# Side-chain edits in a minibinder against a putative nickel-responsive regulator

A tyrosine on a helix, with an isoleucine and glutamates nearby, marked the site studied on the target, a putative nickel-responsive regulator from Puniceicoccales. Structures and effects on binding alike were evaluated in silico, and none was measured.

Target sequence: MKRMSEPIERISLSMPRSLVRQLDEMIERRGFESRSQAISTMIHQQVAEHAEDLGNEVTTGTINIVYEHGRNNLKKRLAEIEYENIAEVISSLHILLESQQTLEVILVQGPASKLRQIANELISCKGVRSGTLNIHSAVIPQLHAKN

Starting binder, 71 residues: SERERLIAFLRLMIARLREAIAKYEREIREREASPDADSPDSRRRIRAARQMLRLTRRRLRDIERELREVQ

Here is the predicted structure of the unmutated complex.
Amino acid sequence: MKRMSEPIERISLSMPRSLVRQLDEMIERRGFESRSQAISTMIHQQVAEHAEDLGNEVTTGTINIVYEHGRNNLKKRLAEIEYENIAEVISSLHILLESQQTLEVILVQGPASKLRQIANELISCKGVRSGTLNIHSAVIPQLHAKN
Amino acid sequence: SERERLIAFLRLMIARLREAIAKYEREIREREASPDADSPDSRRRIRAARQMLRLTRRRLRDIERELREVQ
């Protein structure tokens, strides 16, 4: 957060009451000093993510999805998406969870917009209960120096 | 056998990596031939595609070496 003043513009927002209560709870738990500070931080993060997408730099990230284990059509569809994007999909691991769910962690590398496209395709599959994409700013180093 | 399954998997990866390389090569050709090839957006996309080509070609070489070692 900058210490120097910048030109300030006042804005007014209308939101559902339940969302405002959730925001205020988050502000308190995370130690934000005000609604303005919290909202500014969130907006700055979203603007930065948007700028990364427009820059379309090759990045490394993880796609984390939780889905129902044992749905054969789902597993085939997920594999098809990953396979269609084999240049970007580096590796994955699967962890069995309670209630017949699987956590799949997929290591990806590619242009940021492509990684978001892949993540959105995976997350939108029926039977995927949740998912996230986390992007980092580095590419995967080679294990061998040359060859 | 387990060895035969590994060989089949490596060959499939090689084929798909070559296909991905061809797709990026086509993207670069099409963008460079476009009337807006010099635009900032087109230049960024060409640069990213070239970087993906370098990375994907290296992965292809690594997989090809693994196939030779298993055969």
């Amino acid at each position: 957060m900058k210490r120097m003043s910048e030109p300030i513009e006042r804005i007014s927002l209308s939101m559902p009451r339940s969302l405002v209560r959730q925001l205020d709870e988050m502000i308190e738990r995370r130690g934000f000093e005000s609604r303005s500070q919290a909202i500014s931080t969130m907006i700055h993060q979203q603007v930065a993510e948007h700028a990364e997408d427009l820059g379309n730099e090759v990045t490394t990230g993880t796609i984390n999805i939780v889905y129902e284990h044992g749905r054969n059509n789902l597993k085939k569809r997920l594999a098809e998406i990953e396979y269609e994007n084999i240049a970007e999909v580096i590796s994955s691991l699967h962890i069995l969870l309670e209630s017949q769910q699987t956590l799949e962690v997929i290591l990806v590398q590619g242009p940021a917009s492509k990684l978001r496209q892949i993540a959105n395709e995976l997350i939108s599959c029926k039977g995927v209960r949740s998912g996230t994409l986390n992007i980092h700013s580095a590419v995967i180093p080679q294990l061998h120096a040359k060859n | 056998s387990e060895r035969e399954r590994l060989i089949a998997f490596l060959r499939l990866m090689i084929a798909r990596l070559r296909e991905a390389i061809a797709k990026y090569e086509r993207e670069i050709r099409e963008r460079e031939a476009s009337p807006d090839a010099d635009s900032p957006d087109s230049r960024r996309r060409i640069r990213a595609a070239r970087q993906m080509l370098r990375l994907t070609r290296r992965r292809l070489r690594d997989i090809e070496r693994e196939l030779r070692e298993v055969q």

On the binder's first helix, L12 lay against target Y83, R16 hydrogen-bonded to that tyrosine and touched target I86, L17 also met I86, and Y24 hydrogen-bonded to target E88. On its second helix, Q51 and M52 rested on target V58, and R59 reached the target backbone. Each trial edited the best binder so far, called the baseline.

## Trial 1: R16L/A20M/R47K

With R16L/A20M/R47K applied, binding was predicted to weaken greatly. The variant could not be placed reliably on the target. Leucine could not supply the hydrogen bond from binder R16 to target Y83, and methionine added bulk where binder A20 had grazed target A87. Binder R47 had held no stable contact, so the first two edits were the likelier causes.

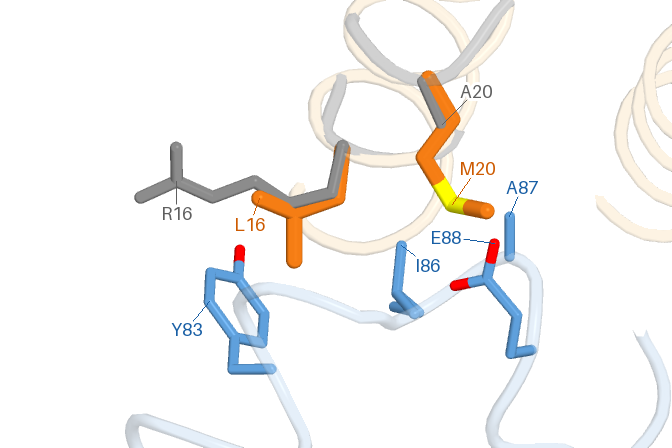
R16L and A20M overlaid on the earlier pose, with old side chains gray, new ones orange, and target Y83, I86, A87 and E88 blue. Only one of the repeated predictions is pictured each time, with dashes for its possible hydrogen bonds; the text counts only contacts that most of the models share.

## Trial 2: T56F/R58Y

The T56F/R58Y mutant was classified computationally as strongly affinity-reducing. On the binder's second helix, T56 had lightly touched target A87, and R58 target Q142. With both made aromatic, no dependable binding geometry emerged. A phenyl ring may have been too large for the space beside A87, although neither edit was tested alone.

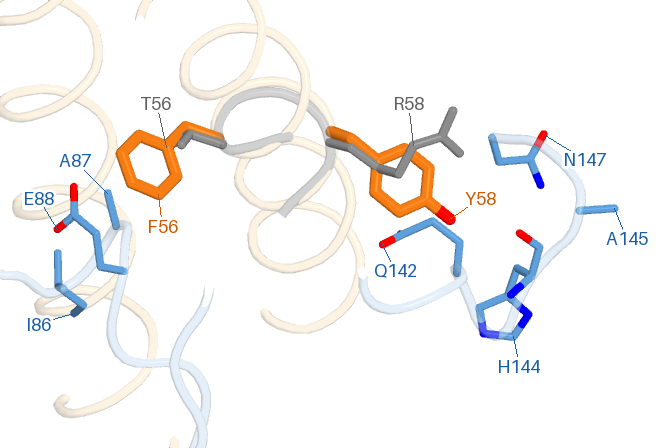
R58Y and T56F overlaid on the earlier pose, near target I86, A87, E88 and Q142.

## Trial 3: L12W/R58H/R59H

The net effect of L12W/R58H/R59H was to reduce predicted binding. Binder W12 still met target Y83, and H58 settled against target Q142. However, binder H59 lost the arginine's hydrogen bonds to the backbone of target I86 and A87 and its contact with I90, while binder M52 parted from target E88. Histidine's shorter reach was a plausible cause.

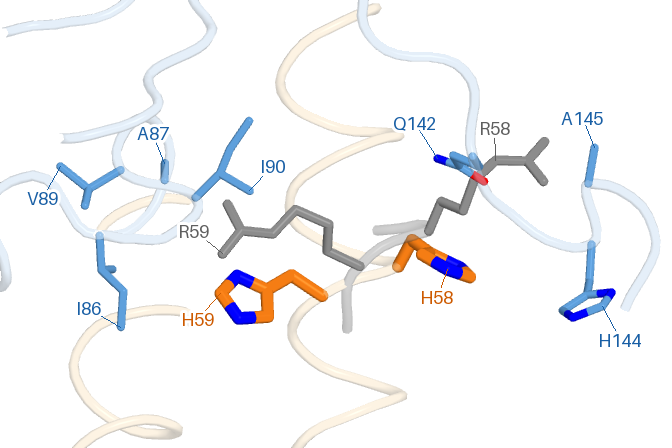
R59H and R58H beside target I86, A87, V89, I90 and Q142.

## Trial 4: R16L/R58W

Set against R16L/R58W, the baseline remained by far the better predicted binder. The variant found no credible placement. Tryptophan added bulk near target Q142, and leucine again removed the charge of binder R16 and its hydrogen bond to target Y83. The resemblance to trial 1 cast suspicion on R16L without isolating it.

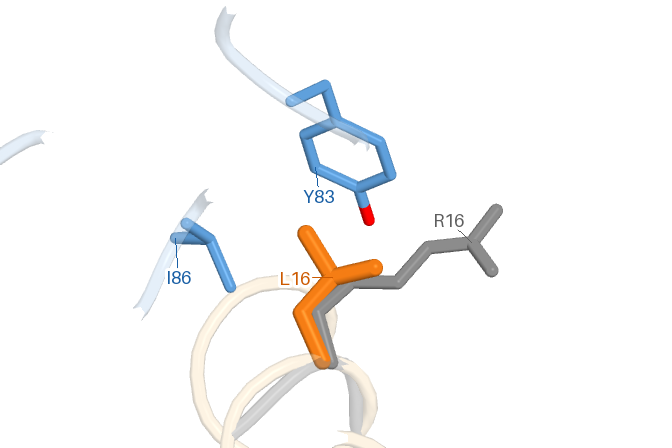
R16L overlaid on the earlier pose, beside target Y83 and I86.

## Trial 5: L12F/R16K

When L12F/R16K was applied, binding was expected to strengthen, and the variant became the baseline. Binder F12 set an aromatic ring against target Y83, which binder M13 now touched as well. Binder K16 gave up the hydrogen bond to Y83 but still lay along target Y83 and I86, and its amine formed a salt bridge with target E84. Either edit could have contributed.

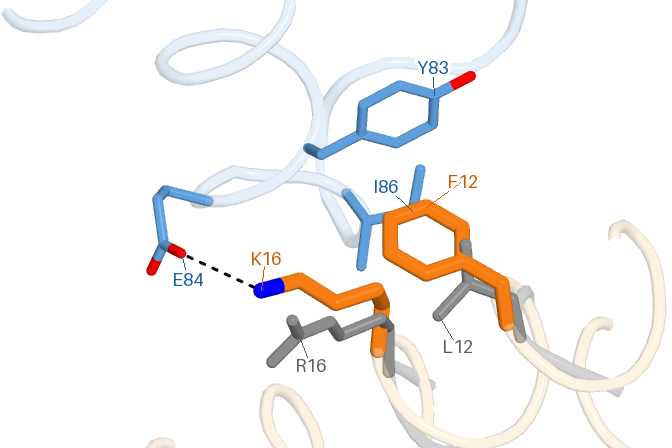
R16K and L12F with target Y83, E84 and I86.

## Trial 6: M13V/K16R/Q51E

Prediction classed M13V/K16R/Q51E as affinity-neutral, and it was not kept. The smaller binder V13 retained target I86 but lost Y83, while E51 rested on target V58 as glutamine had. Binder R16 exchanged the salt bridge to target E84 for a hydrogen bond to the Y83 backbone, so one polar contact may have replaced another.

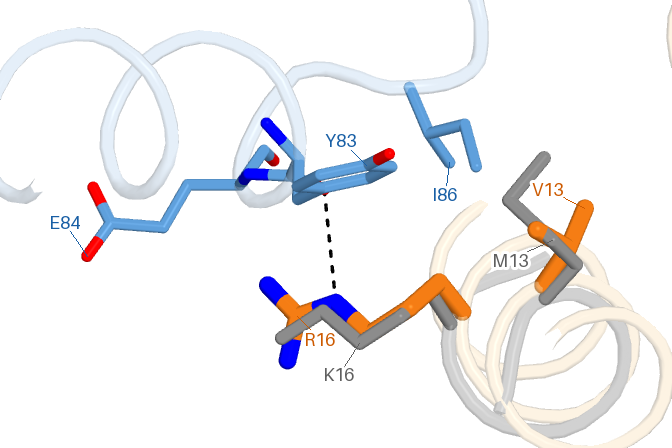
K16R and M13V with target Y83, E84 and I86.

## Trial 7: M13L/K16R/L55Y

In essence, M13L/K16R/L55Y left modelled binding as it was, and the baseline stood. Binder L13 kept target Y83 but lost I86, and R16 touched both without bridging to target E84. Binder Y55 lay against target Q109 and L143, where leucine had only brushed V58 and Q109. These gains and losses may have cancelled, or each may have mattered little.

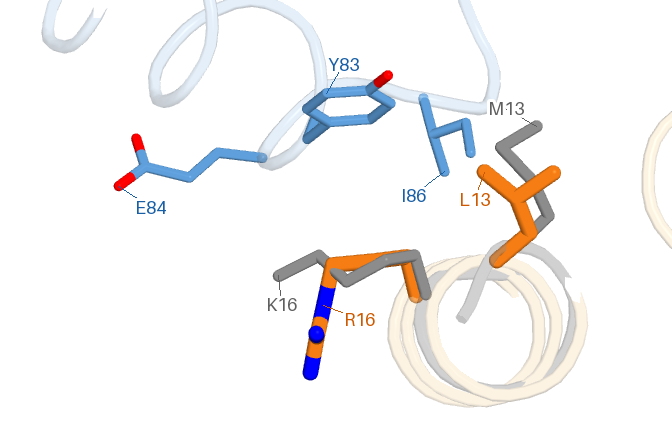
K16R and M13L with target Y83, E84 and I86.

## Trial 8: L17F

With L17F in place, the baseline was predicted to be outperformed, and the edit was carried forward. Both side chains contacted target I86, so no new partner explained the gain. The broader phenyl ring probably covered the branched, nonpolar isoleucine more fully.

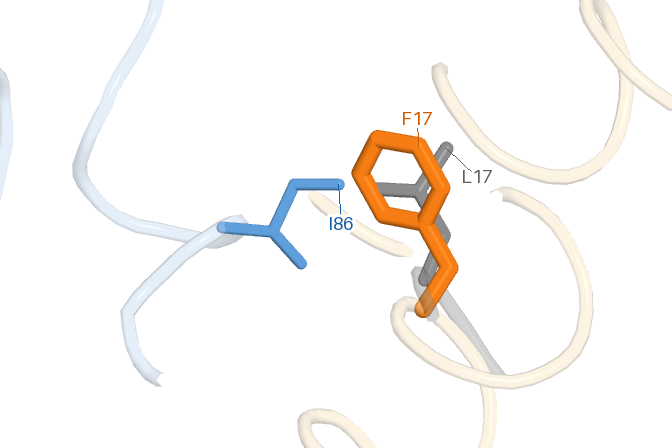
L17F beside target I86.

## Trial 9: F9Y

Under F9Y, binding was expected to persist unchanged, and the edit was set aside. Binder residue 9 only skimmed target Y83 with either ring. The added hydroxyl gained no hydrogen bond to the target, consistent with a position at the rim of the interface.

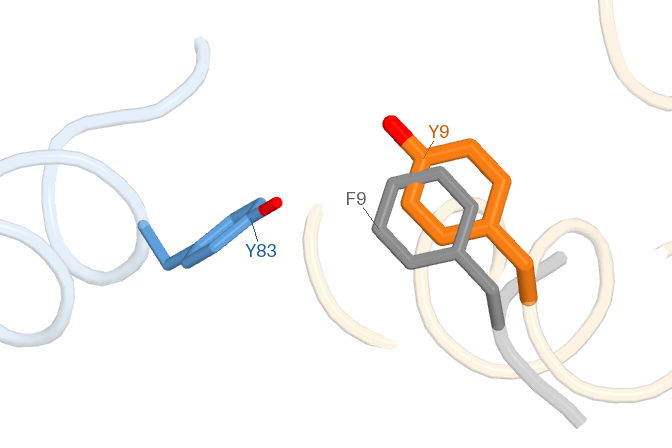
F9Y beside target Y83.

## Trial 10: M13V/E32Q/R44S

The computed classification of M13V/E32Q/R44S was affinity-enhancing, and all three edits entered the baseline. Binder R44 had scarcely reached target G55, whereas S44 hydrogen-bonded to the target loop residue N56, as binder D41 now did too. Binder V13 drew back from target Y83 and I86, and position 32 had no lasting contact before or after. A short polar residue may have let the second helix settle against the loop, but the serine's share was not isolated.

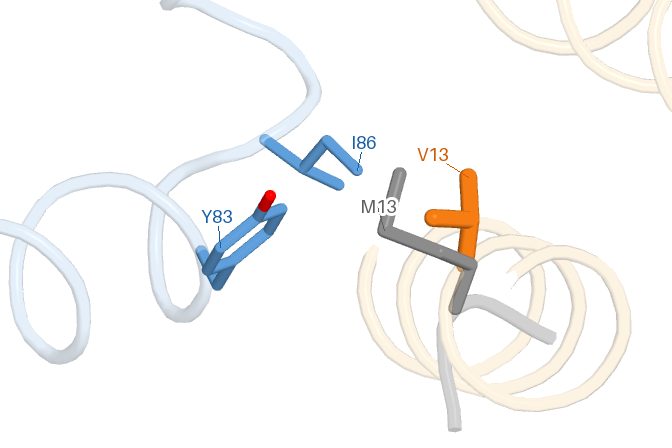
M13V with target Y83 and I86.

## Trial 11: F12V/D41K/R45K

Taken together, F12V/D41K/R45K cut predicted binding sharply. Binder V12 no longer reached target Y83, K41 left target N56 for E52, and K45 kept a hydrogen bond to N56 without the arginine's packing. Binder E19 moved away from the like-charged target E84, which evidently did not compensate. The loss could have arisen at the tyrosine, the loop or both.

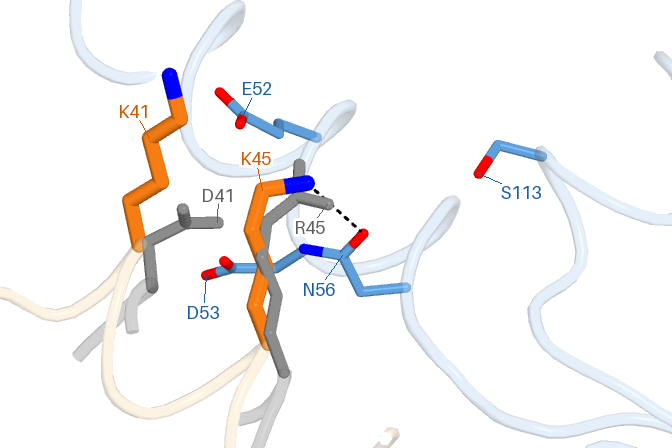
D41K and R45K with target E52, D53, N56 and S113.

## Trial 12: R26Q/D41R

The R26Q/D41R variant was predicted to match the baseline, which was retained. Binder R41 formed salt bridges with target E49 and D53, while the hydrogen bonds from binder positions 41 and 44 to target N56 disappeared. Binder position 26 stayed out of steady contact. Pairing with the acidic patch may have offset the loss at N56.

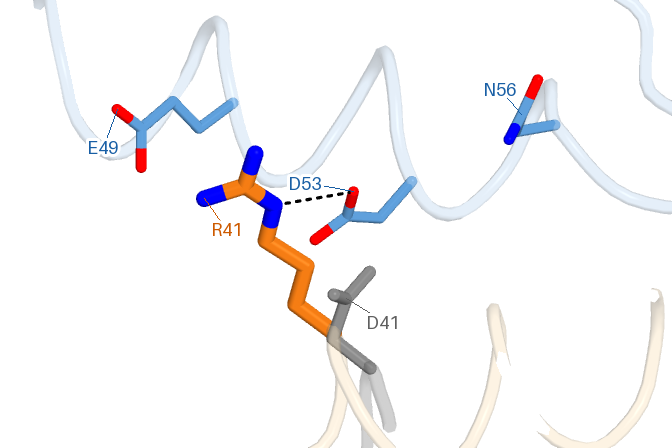
D41R with target E49, D53 and N56.

## Trial 13: K16E

When K16E was introduced, binding was predicted to weaken severely, and no reliable complex was obtained. Binder K16 had lain across target Y83 and I86 and paired with E84. Glutamate would put a negative charge beside that carboxylate, probably turning attraction into repulsion. Lysine was kept.

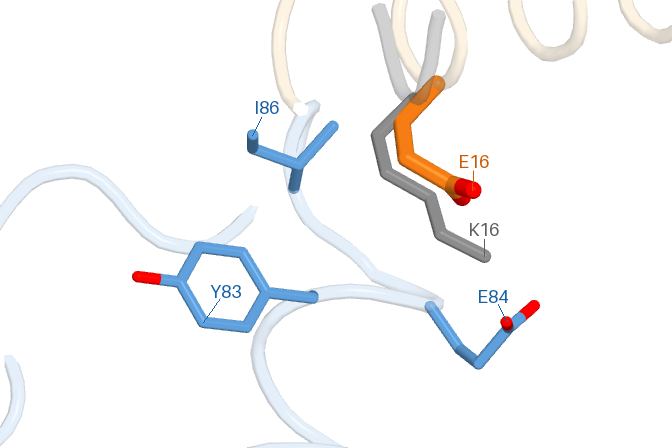
K16E overlaid on the earlier pose, beside target Y83, E84 and I86.

## Trial 14: R65A

The R65A mutant was classed as neutral in predicted affinity and was not adopted. Neither arginine nor alanine made a persistent target contact from this position late in the binder's second helix, which probably explained why the charge was dispensable.

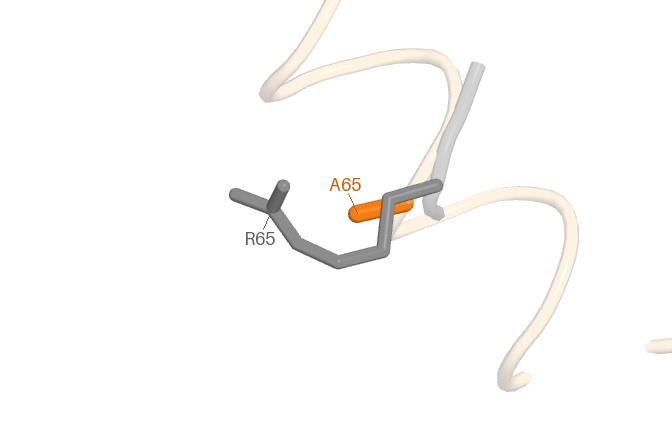
R65A, with no target residue near enough to be drawn.

## Trial 15: M52G

What M52G did was to reduce modelled binding drastically, leaving the binder without a well-defined position. Binder M52 had nestled among target V58, A87, E88, G110 and P111, where helix and strands meet. Glycine presumably left this largely nonpolar patch uncovered, and its flexibility may also have destabilized the binder's helix.

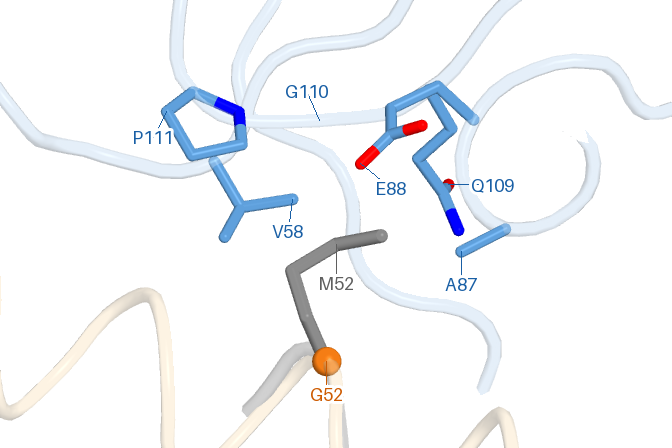
M52G overlaid on the earlier pose, among target V58, A87, E88, Q109, G110 and P111.

## Trial 16: F12L

Compared with F12L, the baseline was the better predicted binder. The restored leucine failed to hold the phenylalanine's contact with target Y83, although it had touched that residue in the starting design. This single reversion showed that the ring mattered in the current baseline, and suggested that it had contributed in trial 5.

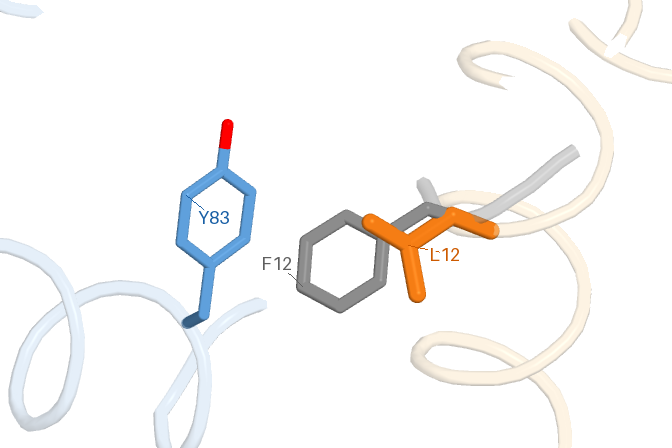
F12L beside target Y83.

## Trial 17: A15S/K16E/K23E

With A15S/K16E/K23E applied, binding was expected to weaken greatly, and the variant had no trustworthy placement. Binder A15 had lacked a stable contact, but K16 had paired with target E84 and K23 had grazed it. K16E alone had already caused a large loss, so any further effect of the other edits could not be distinguished.

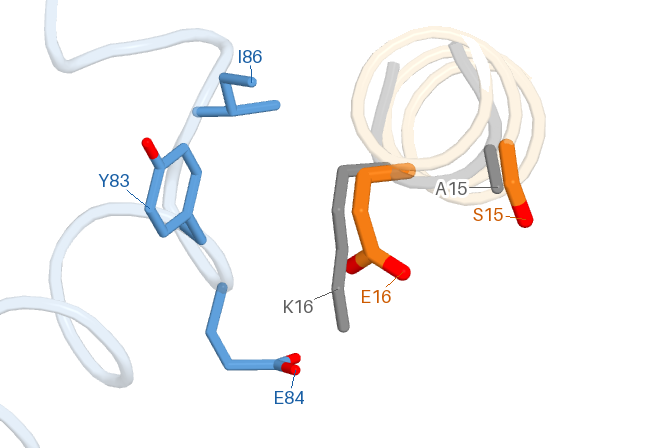
K16E and A15S overlaid on the earlier pose, near target Y83, E84 and I86.

## Trial 18: E19Q

Prediction placed E19Q in the affinity-neutral class, and it was not carried forward. Glutamine removed a negative charge near target E84 and touched that residue only lightly, but binder K23 now approached the like-charged target K114. One repulsion may have replaced another, or the original may have been weak.

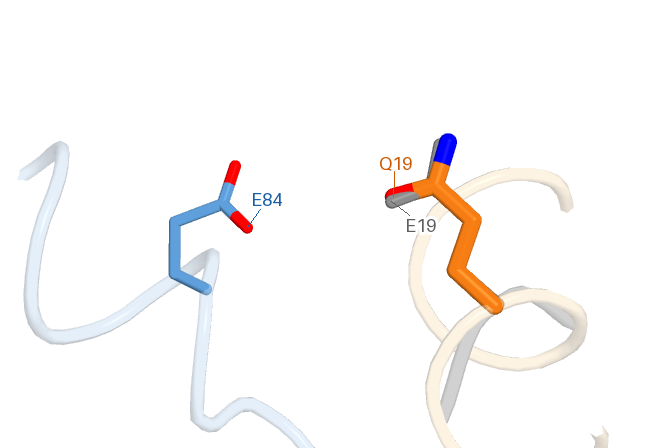
E19Q beside target E84.

## Trial 19: F17W

The effect of F17W was a steep fall in predicted binding. Binder W17 still contacted target I86, but on the second helix T56 lost target A87, and R59 lost its hydrogen bonds to the backbone of target I86 and V89. The indole was probably too bulky, shifting that helix where the smaller phenyl ring had fitted.

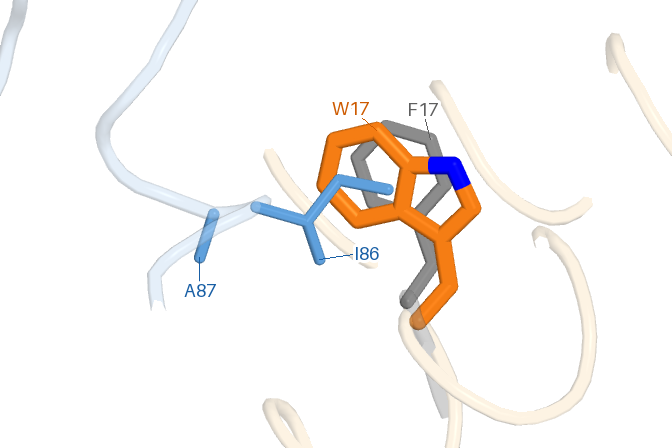
F17W with target I86 and A87.

## The final design

The best design was the baseline set in trial 10, carrying L12F/M13V/R16K/L17F/E32Q/R44S. It was predicted to bind far better than the start, and its interface was modelled with confidence.

Final sequence: SERERLIAFLRFVIAKFREAIAKYEREIRERQASPDADSPDSRSRIRAARQMLRLTRRRLRDIERELREVQ

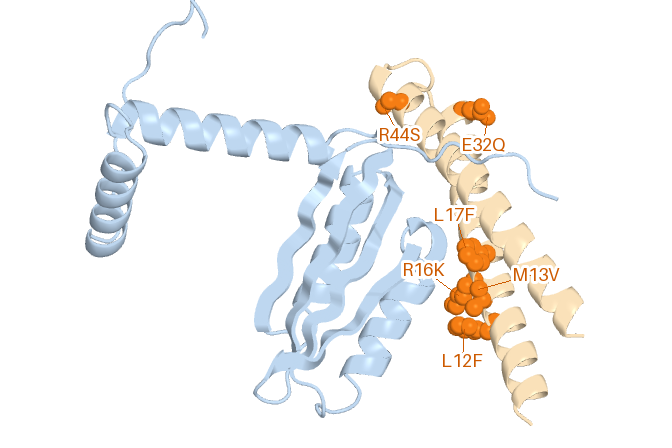
The whole final complex, with the target pale blue, the binder pale orange and side chains that differ from the start as orange spheres.

## What the target wanted from a binder

Along the target helix bearing Y83, E84 and I86, the predictions favored phenylalanine at binder positions 12 and 17 and a long, positively charged side chain at 16. Size appeared decisive at 17, where phenylalanine surpassed both leucine and tryptophan. At 16, lysine paired with target E84, although variants with arginine performed comparably.

On the binder's second helix, the predictions favored keeping M52 against the patch around target V58 and P111 and, less certainly, R59 within reach of the backbone of target I86, A87 and V89. Polar binder residues at 41, 44 and 45 hydrogen-bonded to target N56, though an arrangement with arginine at 41 did about as well. Binder Y24 kept its hydrogen bond to target E88 but was never varied, while positions 9, 19 and 65 tolerated the edits tried.

The clearest choices to avoid in the binder were glutamate at 16, tryptophan at 17, glycine at 52 and a smaller aliphatic residue at 12. Leucine at 16, phenylalanine at 56 and histidine at 59 also accompanied weaker predicted binding, but were tested only alongside other edits.